Biochemist: An arginine stands out beside a hydrophobic patch on the helices of this target, the ATP-dependent Clp protease proteolytic subunit from Hyphomicrobiales. A nanobody is modelled against it.

Target: MDELPPYVISGDRGGRVIERVNTALDVADSGRLVRIEGLCASACTVYLALTRVNRVCLGPGAVLAFHQTTDIKTGKTNPKANRIVLSLYPASVQNWIKARGGLTAKLLVMDFAEARKHVRVCP

Starting nanobody: QVQLVESGGGSVQAGGSLRLSCAASGSVDDIVIVGWFRQAPGKEREGVAALNLFINRAYYANSVKGRFTVSLDNAKNTVYLQMNSLKPEDTALYYCAAAVKFTIYPLRPEEYDYWGQGTQVTVSA

Backbone model:
Amino acid sequence: MDELPPYVISGDRGGRVIERVNTALDVADSGRLVRIEGLCASACTVYLALTRVNRVCLGPGAVLAFHQTTDIKTGKTNPKANRIVLSLYPASVQNWIKARGGLTAKLLVMDFAEARKHVRVCP
Amino acid sequence: QVQLVESGGGSVQAGGSLRLSCAASGSVDDIVIVGWFRQAPGKEREGVAALNLFINRAYYANSVKGRFTVSLDNAKNTVYLQMNSLKPEDTALYYCAAAVKFTIYPLRPEEYDYWGQGTQVTVSA
Repeated sequence: MDELPPYVISGDRGGRVIERVNTALDVADSGRLVRIEGLCASACTVYLALTRVNRVCLGPGAVLAFHQTTDIKTGKTNPKANRIVLSLYPASVQNWIKARGGLTAKLLVMDFAEARKHVRVCP
Repeated sequence: QVQLVESGGGSVQAGGSLRLSCAASGSVDDIVIVGWFRQAPGKEREGVAALNLFINRAYYANSVKGRFTVSLDNAKNTVYLQMNSLKPEDTALYYCAAAVKFTIYPLRPEEYDYWGQGTQVTVSA
């Protein structure tokens, strides 16, 4: 048996971006499906990179919340990290964010009705 | 706006070692991933190794795992490919490439924005 159970996100307010990207890549390497079933905010949204390998999906409770990265020590934004994080998302999500001013301190919220236009719904 | 120059290719007997260099210039701060690719005559270009600079993560094709190592010298803006235990099937033109966007497929050539001219590696039996 080479499959593991789904990786379920029911409430994730984010954390350290580099750590979360590495976790997402490890999950992708394992072949596990990431199920976003609740809040996925900030660093959590890097799991949308897994759209390209068809390893992420949405439950009806999914809410995606985007904002700029900040240096935890200084509290200041990191423009290079923001550009890289934005590039992780599907192109349609990138465009949606750009149309709303890009990644800033303001939280951009994508409810399930909008999110399902960009990411497949879980079976 | 990124220029890449490979060097270090040459001829070596099977079991030998070579170290390839990829010197980057221009808008080097834009680079997120550096990849090494190779193309043998009559074959498609294939990914060999890559280094994601944002998360400091290395990737290797199965055929080279344990034999090849990718590394970065940040002060020189240079990425290296150390190739040990070389085999005749490693014979190819080796290319350095740079991506300015993140990808989860760093061994796919279509993910890359800038390419070097290549350096020949020939491994004799």

Structural biologist: That is the target's Arg52, numbering each chain sequentially rather than by an antibody scheme. All structures, and all verdicts on binding, are computed rather than measured. Each design is compared with the reference, the best so far.

Biochemist: Hypothetically, would I55F in CDR2 make binding worse or better?

Structural biologist: Worse, by prediction. Binder Ile55 rests against target Ile18, Val21 and Asn22. Phenylalanine trades Asn22 for Ile84, while binder Phe54 loses target Val17 and Ile18, and binder Phe102 loses Ile84. The ring seems to crowd its neighbours.

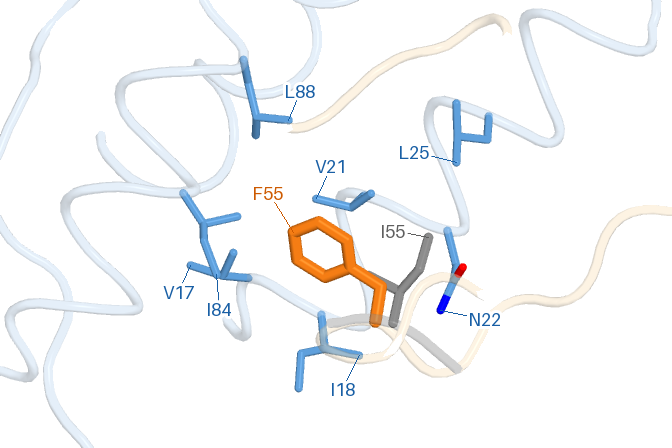
I55F near target Ile18, Val21, Asn22 and Ile84, with the old side chain gray, the new one orange and target residues blue. Dashes in these pictures mark polar contacts in a single prediction; some don't hold up in repeat predictions, and the text doesn't count them.

Biochemist: What would you expect from Y105R in CDR3?

Structural biologist: Probably no change. The tyrosine lies against target Arg52 and Val53 and hydrogen-bonds to the Arg52 backbone. Arginine keeps only Val53, but binder Arg108 no longer sits near the like-charged Arg52, which may compensate.

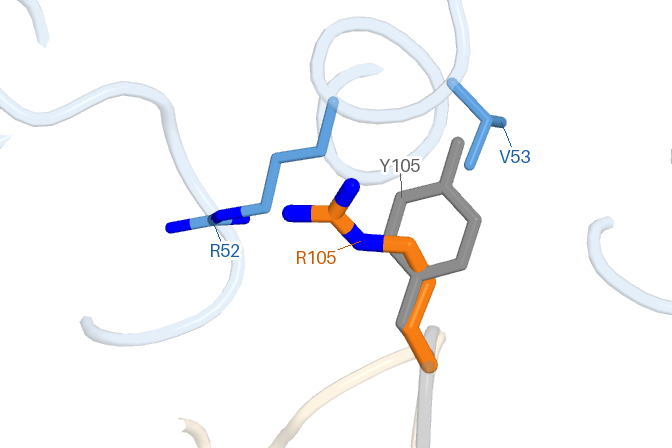
Y105R beside target Arg52 and Val53.

Biochemist: Does binding go down after F54W in CDR2?

Structural biologist: No, it is predicted to rise. Phenylalanine touches target Val17, Ile18, Ala81 and Ile84. Tryptophan gives up Ala81 but adds Val21 and Val85, so its broader ring plausibly covers this hydrophobic patch better. It joins the reference.

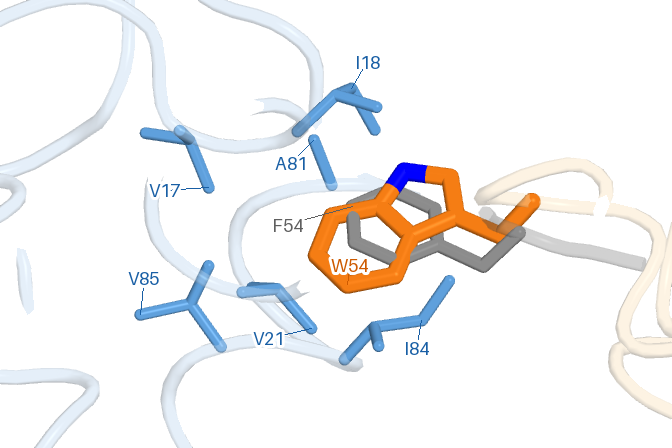
F54W among target Val17, Ile18, Val21, Ala81, Ile84 and Val85.

Biochemist: How does A99I in CDR3 compare with that reference?

Structural biologist: It probably outperforms it, and is carried forward. Neither side chain contacts the target consistently. Elsewhere, binder Ile104 gains target Leu50 and binder Tyr105 bonds to the Arg52 backbone, while binder Phe102 loses target Ile84. Isoleucine might brace the loop, but the contacts don't establish why it helps.

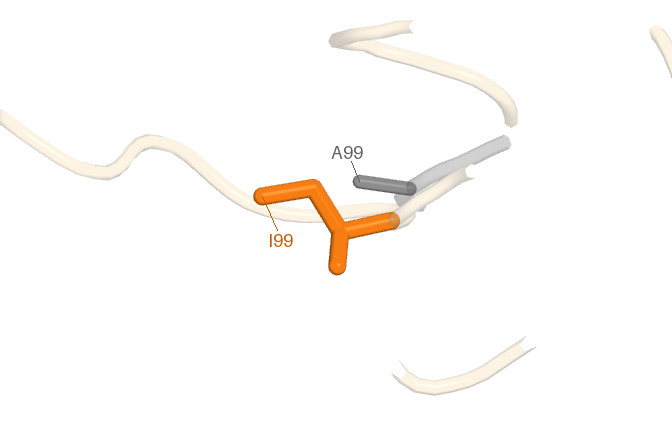
A99I, with no target residue near enough to draw.

Biochemist: Where does I55L/F102L land?

Structural biologist: Far below the reference in predicted binding. Binder Leu55 loses the packing and backbone hydrogen bond that isoleucine now has with target Asn22. In CDR3, Phe102 touches target Val21, Leu25 and Leu88, with a backbone bond to Ser87, whereas leucine touches only Ile84 and Leu88. Binder Trp54 also loses target Val17 and Val85. Side-chain shape seems to matter, though either substitution could be responsible.

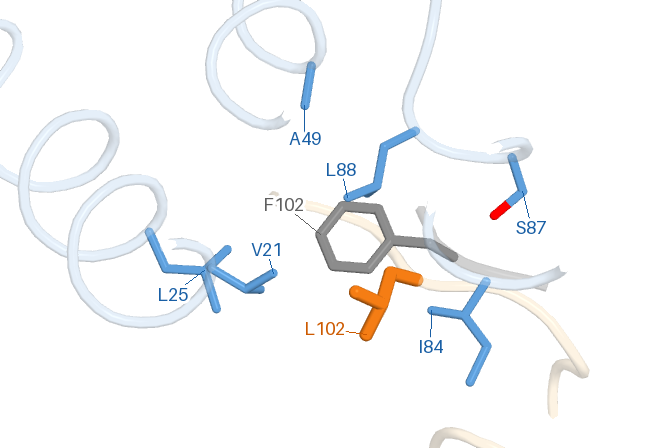
F102L near target Val21, Leu25, Ile84, Ser87 and Leu88.

Biochemist: Would R57K/F102L bind worse or better?

Structural biologist: Far worse, the predictions say. In CDR2, Arg57 hydrogen-bonds to both the side chain and backbone of target Asn22, leans on Leu25, and forms salt bridges with Asp26 and Asp29. Lysine, lacking the branched guanidinium group, keeps only Asp26. Binder Leu102 again misses target Leu25 and Ser87. F102L appears in both of these large drops, but never alone, so its share is unclear.

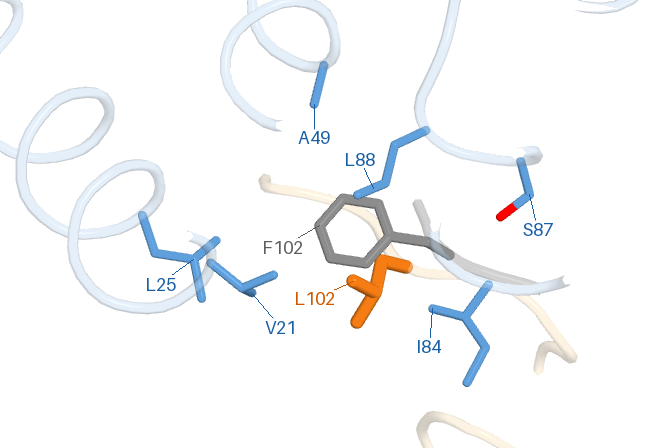
F102L, from the R57K/F102L design, near target Val21, Leu25, Ile84, Ser87 and Leu88.

Biochemist: What should D29N/I55K do to binding?

Structural biologist: Probably weaken it greatly. The binder's own Asp29, in CDR1, makes a backbone bond to target Lys80, but this design has no reliable placement from which to read new contacts. Lysine would put a charge against target Ile18 and Val21, a plausible cost that can't be separated from D29N.

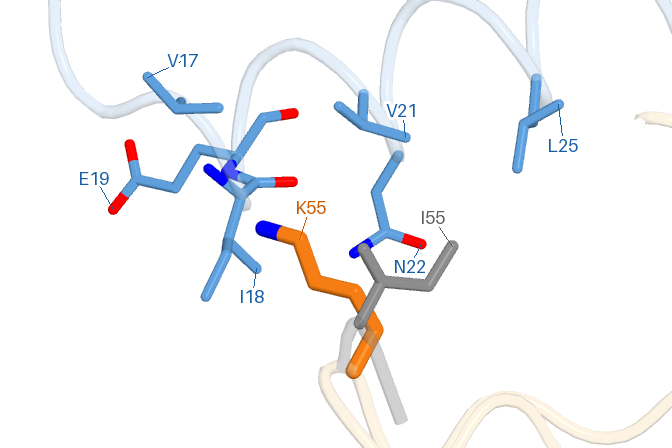
I55K laid onto the earlier design's pose, near target Ile18, Val21 and Asn22.

Biochemist: Does binding fall with I31V in CDR1?

Structural biologist: No, it stays level in the model. Both side chains only graze target Lys80, so removing one carbon presumably costs little.

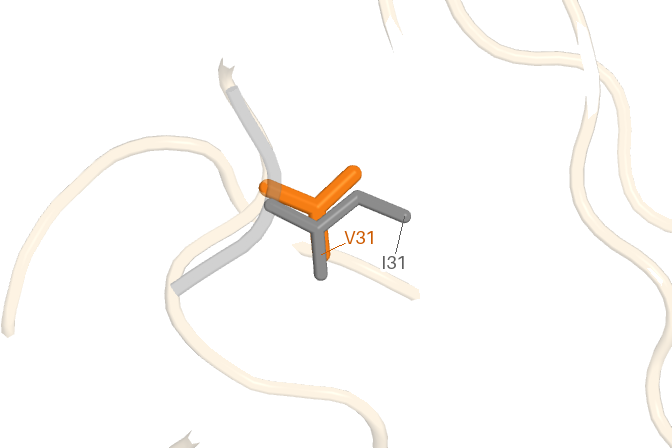
I31V, with no target residue close enough to show.

Biochemist: How does I31E compare with the reference?

Structural biologist: It probably matches it. The glancing contact with target Lys80 becomes a backbone hydrogen bond, with no salt bridge, while binder Phe102 loses target Val21. This position appears tolerant, and the reference keeps isoleucine.

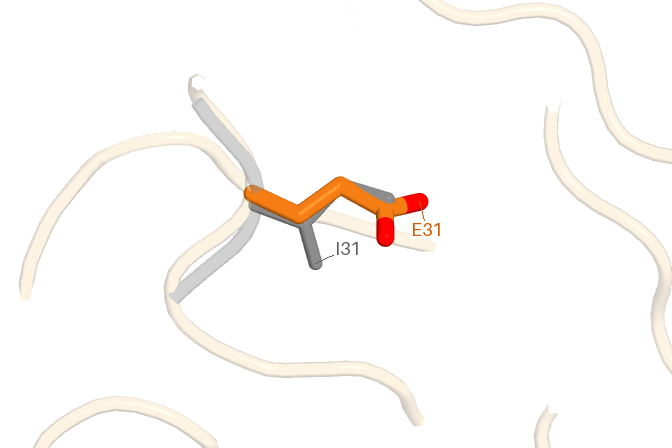
I31E, with no target residue within drawing range.

Biochemist: Where does Y59E/Y105Q fall relative to the reference?

Structural biologist: Below it, computationally. Tyr59 in CDR2 brushes target Leu25, while glutamate finds no lasting contact. Binder Gln105 keeps target Val53 but loses Arg52, and binder Ile55 lets go of target Asn22. Y105R also lost its Arg52 contacts without an apparent penalty, so that loss alone may not explain the drop.

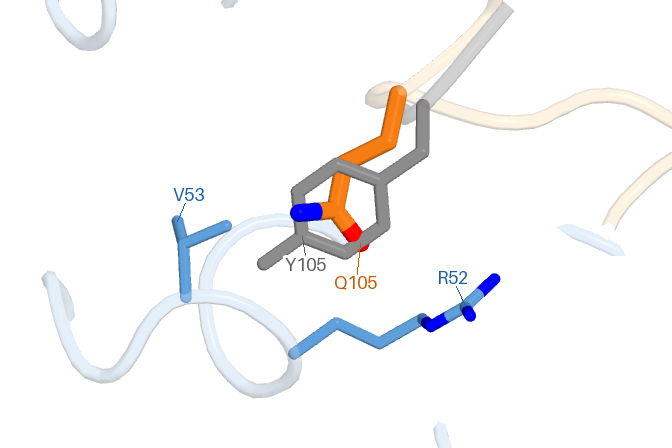
Y105Q beside target Arg52 and Val53.

Biochemist: Would R57E make binding worse or better?

Structural biologist: Far worse, as modelled, with no trustworthy pose. Glutamate would face target Asp26 and Asp29, presumably turning two salt bridges into repulsion, and it cannot donate arginine's hydrogen bonds to Asn22.

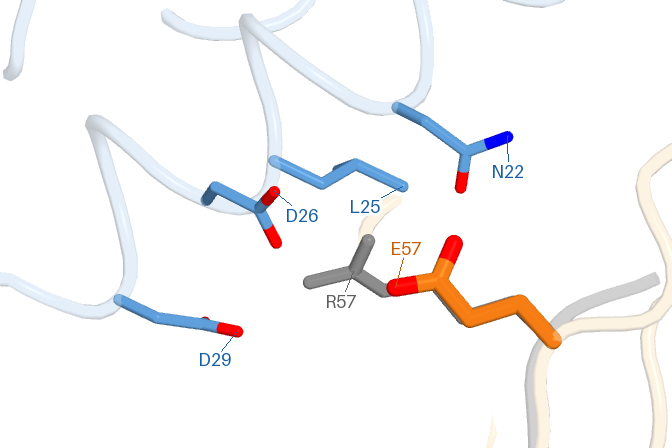
R57E laid onto the earlier design's pose, near target Asn22, Leu25, Asp26 and Asp29.

Biochemist: What do you expect D29E to do?

Structural biologist: Probably nothing. Binder Glu29 retains the bond to target Lys80, a backbone interaction that should depend little on side-chain length. The reference is unchanged.

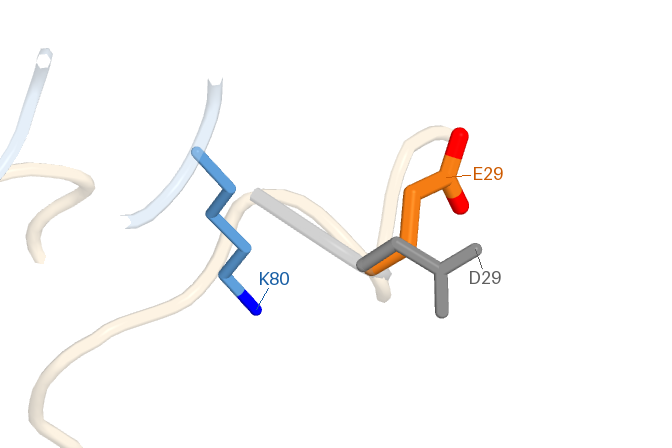
D29E beside target Lys80.

Biochemist: Does binding go down with I104V/Y105L in CDR3?

Structural biologist: No, predicted binding goes up, and both substitutions enter the reference. Binder Ile104 touches target Leu25, Leu50 and Val53, and valine exchanges Leu50 for Ala49 and Arg52. Binder Leu105 still lies against Arg52 and Val53, without tyrosine's hydrogen bond. The smaller pair may fit more snugly, but neither can be credited alone.

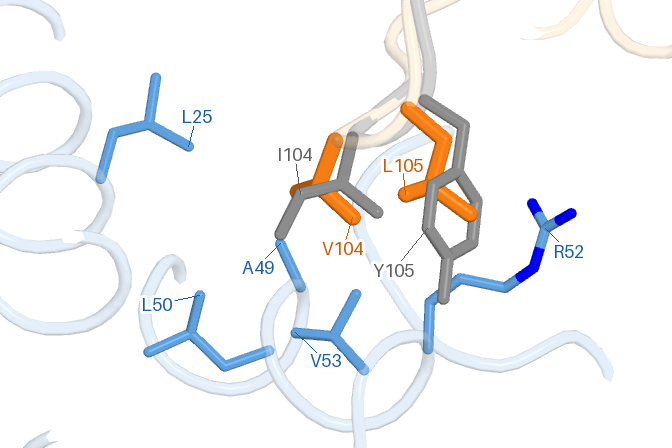
I104V/Y105L near target Leu25, Ala49, Leu50, Arg52 and Val53.

Biochemist: How does E111K in CDR3 fare against this reference?

Structural biologist: It probably underperforms. Glutamate forms a salt bridge with target Arg52, whereas lysine has no stable contact. Binder Val104 and Leu105 lose Arg52 too, suggesting that the bridge holds the arginine in place for them.

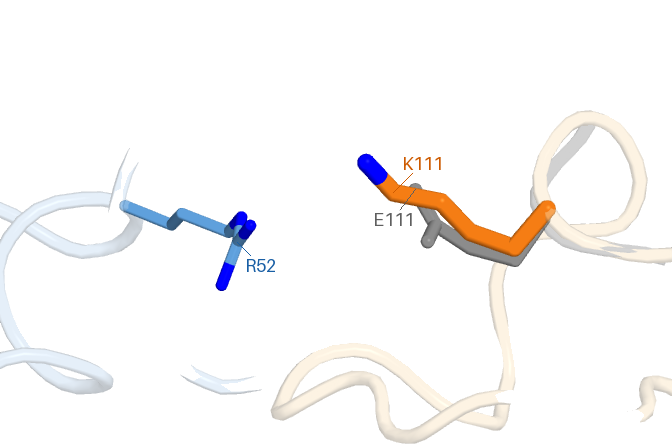
E111K beside target Arg52.

Biochemist: Where does R57E land on the current reference?

Structural biologist: Far below it in the prediction, again without a dependable pose. The altered CDR3 apparently cannot make up for replacing arginine's network with a negative charge facing two target aspartates.

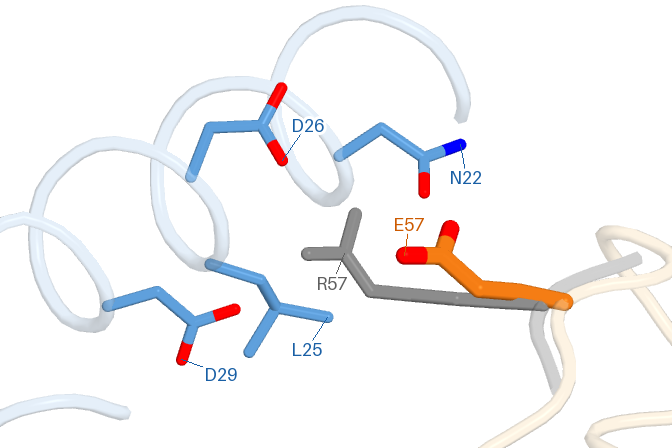
R57E overlaid on the preceding reference's pose, near target Asn22, Leu25, Asp26 and Asp29.

Biochemist: Which design is best overall?

Structural biologist: The one carrying F54W/A99I/I104V/Y105L. It is predicted to bind far better than the start, with a confidently modelled interface.

Final nanobody: QVQLVESGGGSVQAGGSLRLSCAASGSVDDIVIVGWFRQAPGKEREGVAALNLWINRAYYANSVKGRFTVSLDNAKNTVYLQMNSLKPEDTALYYCAAIVKFTVLPLRPEEYDYWGQGTQVTVSA

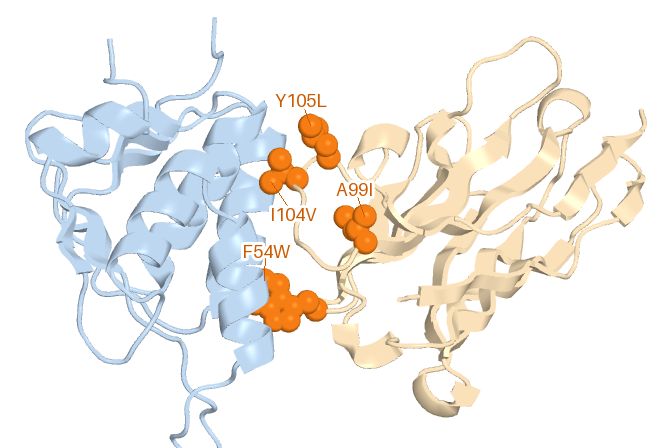
The final complex, with the target pale blue, the binder pale orange and side chains that differ from the start as orange spheres.

Biochemist: What does this target want from a binder?

Structural biologist: The predictions favor well-fitted hydrophobic side chains flanked by complementary charges. Binder Trp54 covers the target patch from Val17 and Ile18 to Ile84 and Val85, with Ile55 beside it on Val21 and Asn22, and Phe102 reaching Leu88. Compact Val104 and Leu105 together suit the surface around target Val53. Binder Arg57 pairs with target Asp26 and Asp29, and binder Glu111 with target Arg52. Isoleucine is favored over alanine at binder position 99, though it makes no steady contact, while positions 29 and 31 tolerate some variation.

The predictions argue against reversing the charge at binder position 57 or 111 and against phenylalanine at 55. With less certainty, because these came in pairs, they also disfavor leucine or lysine at 55, lysine at 57 and leucine at 102.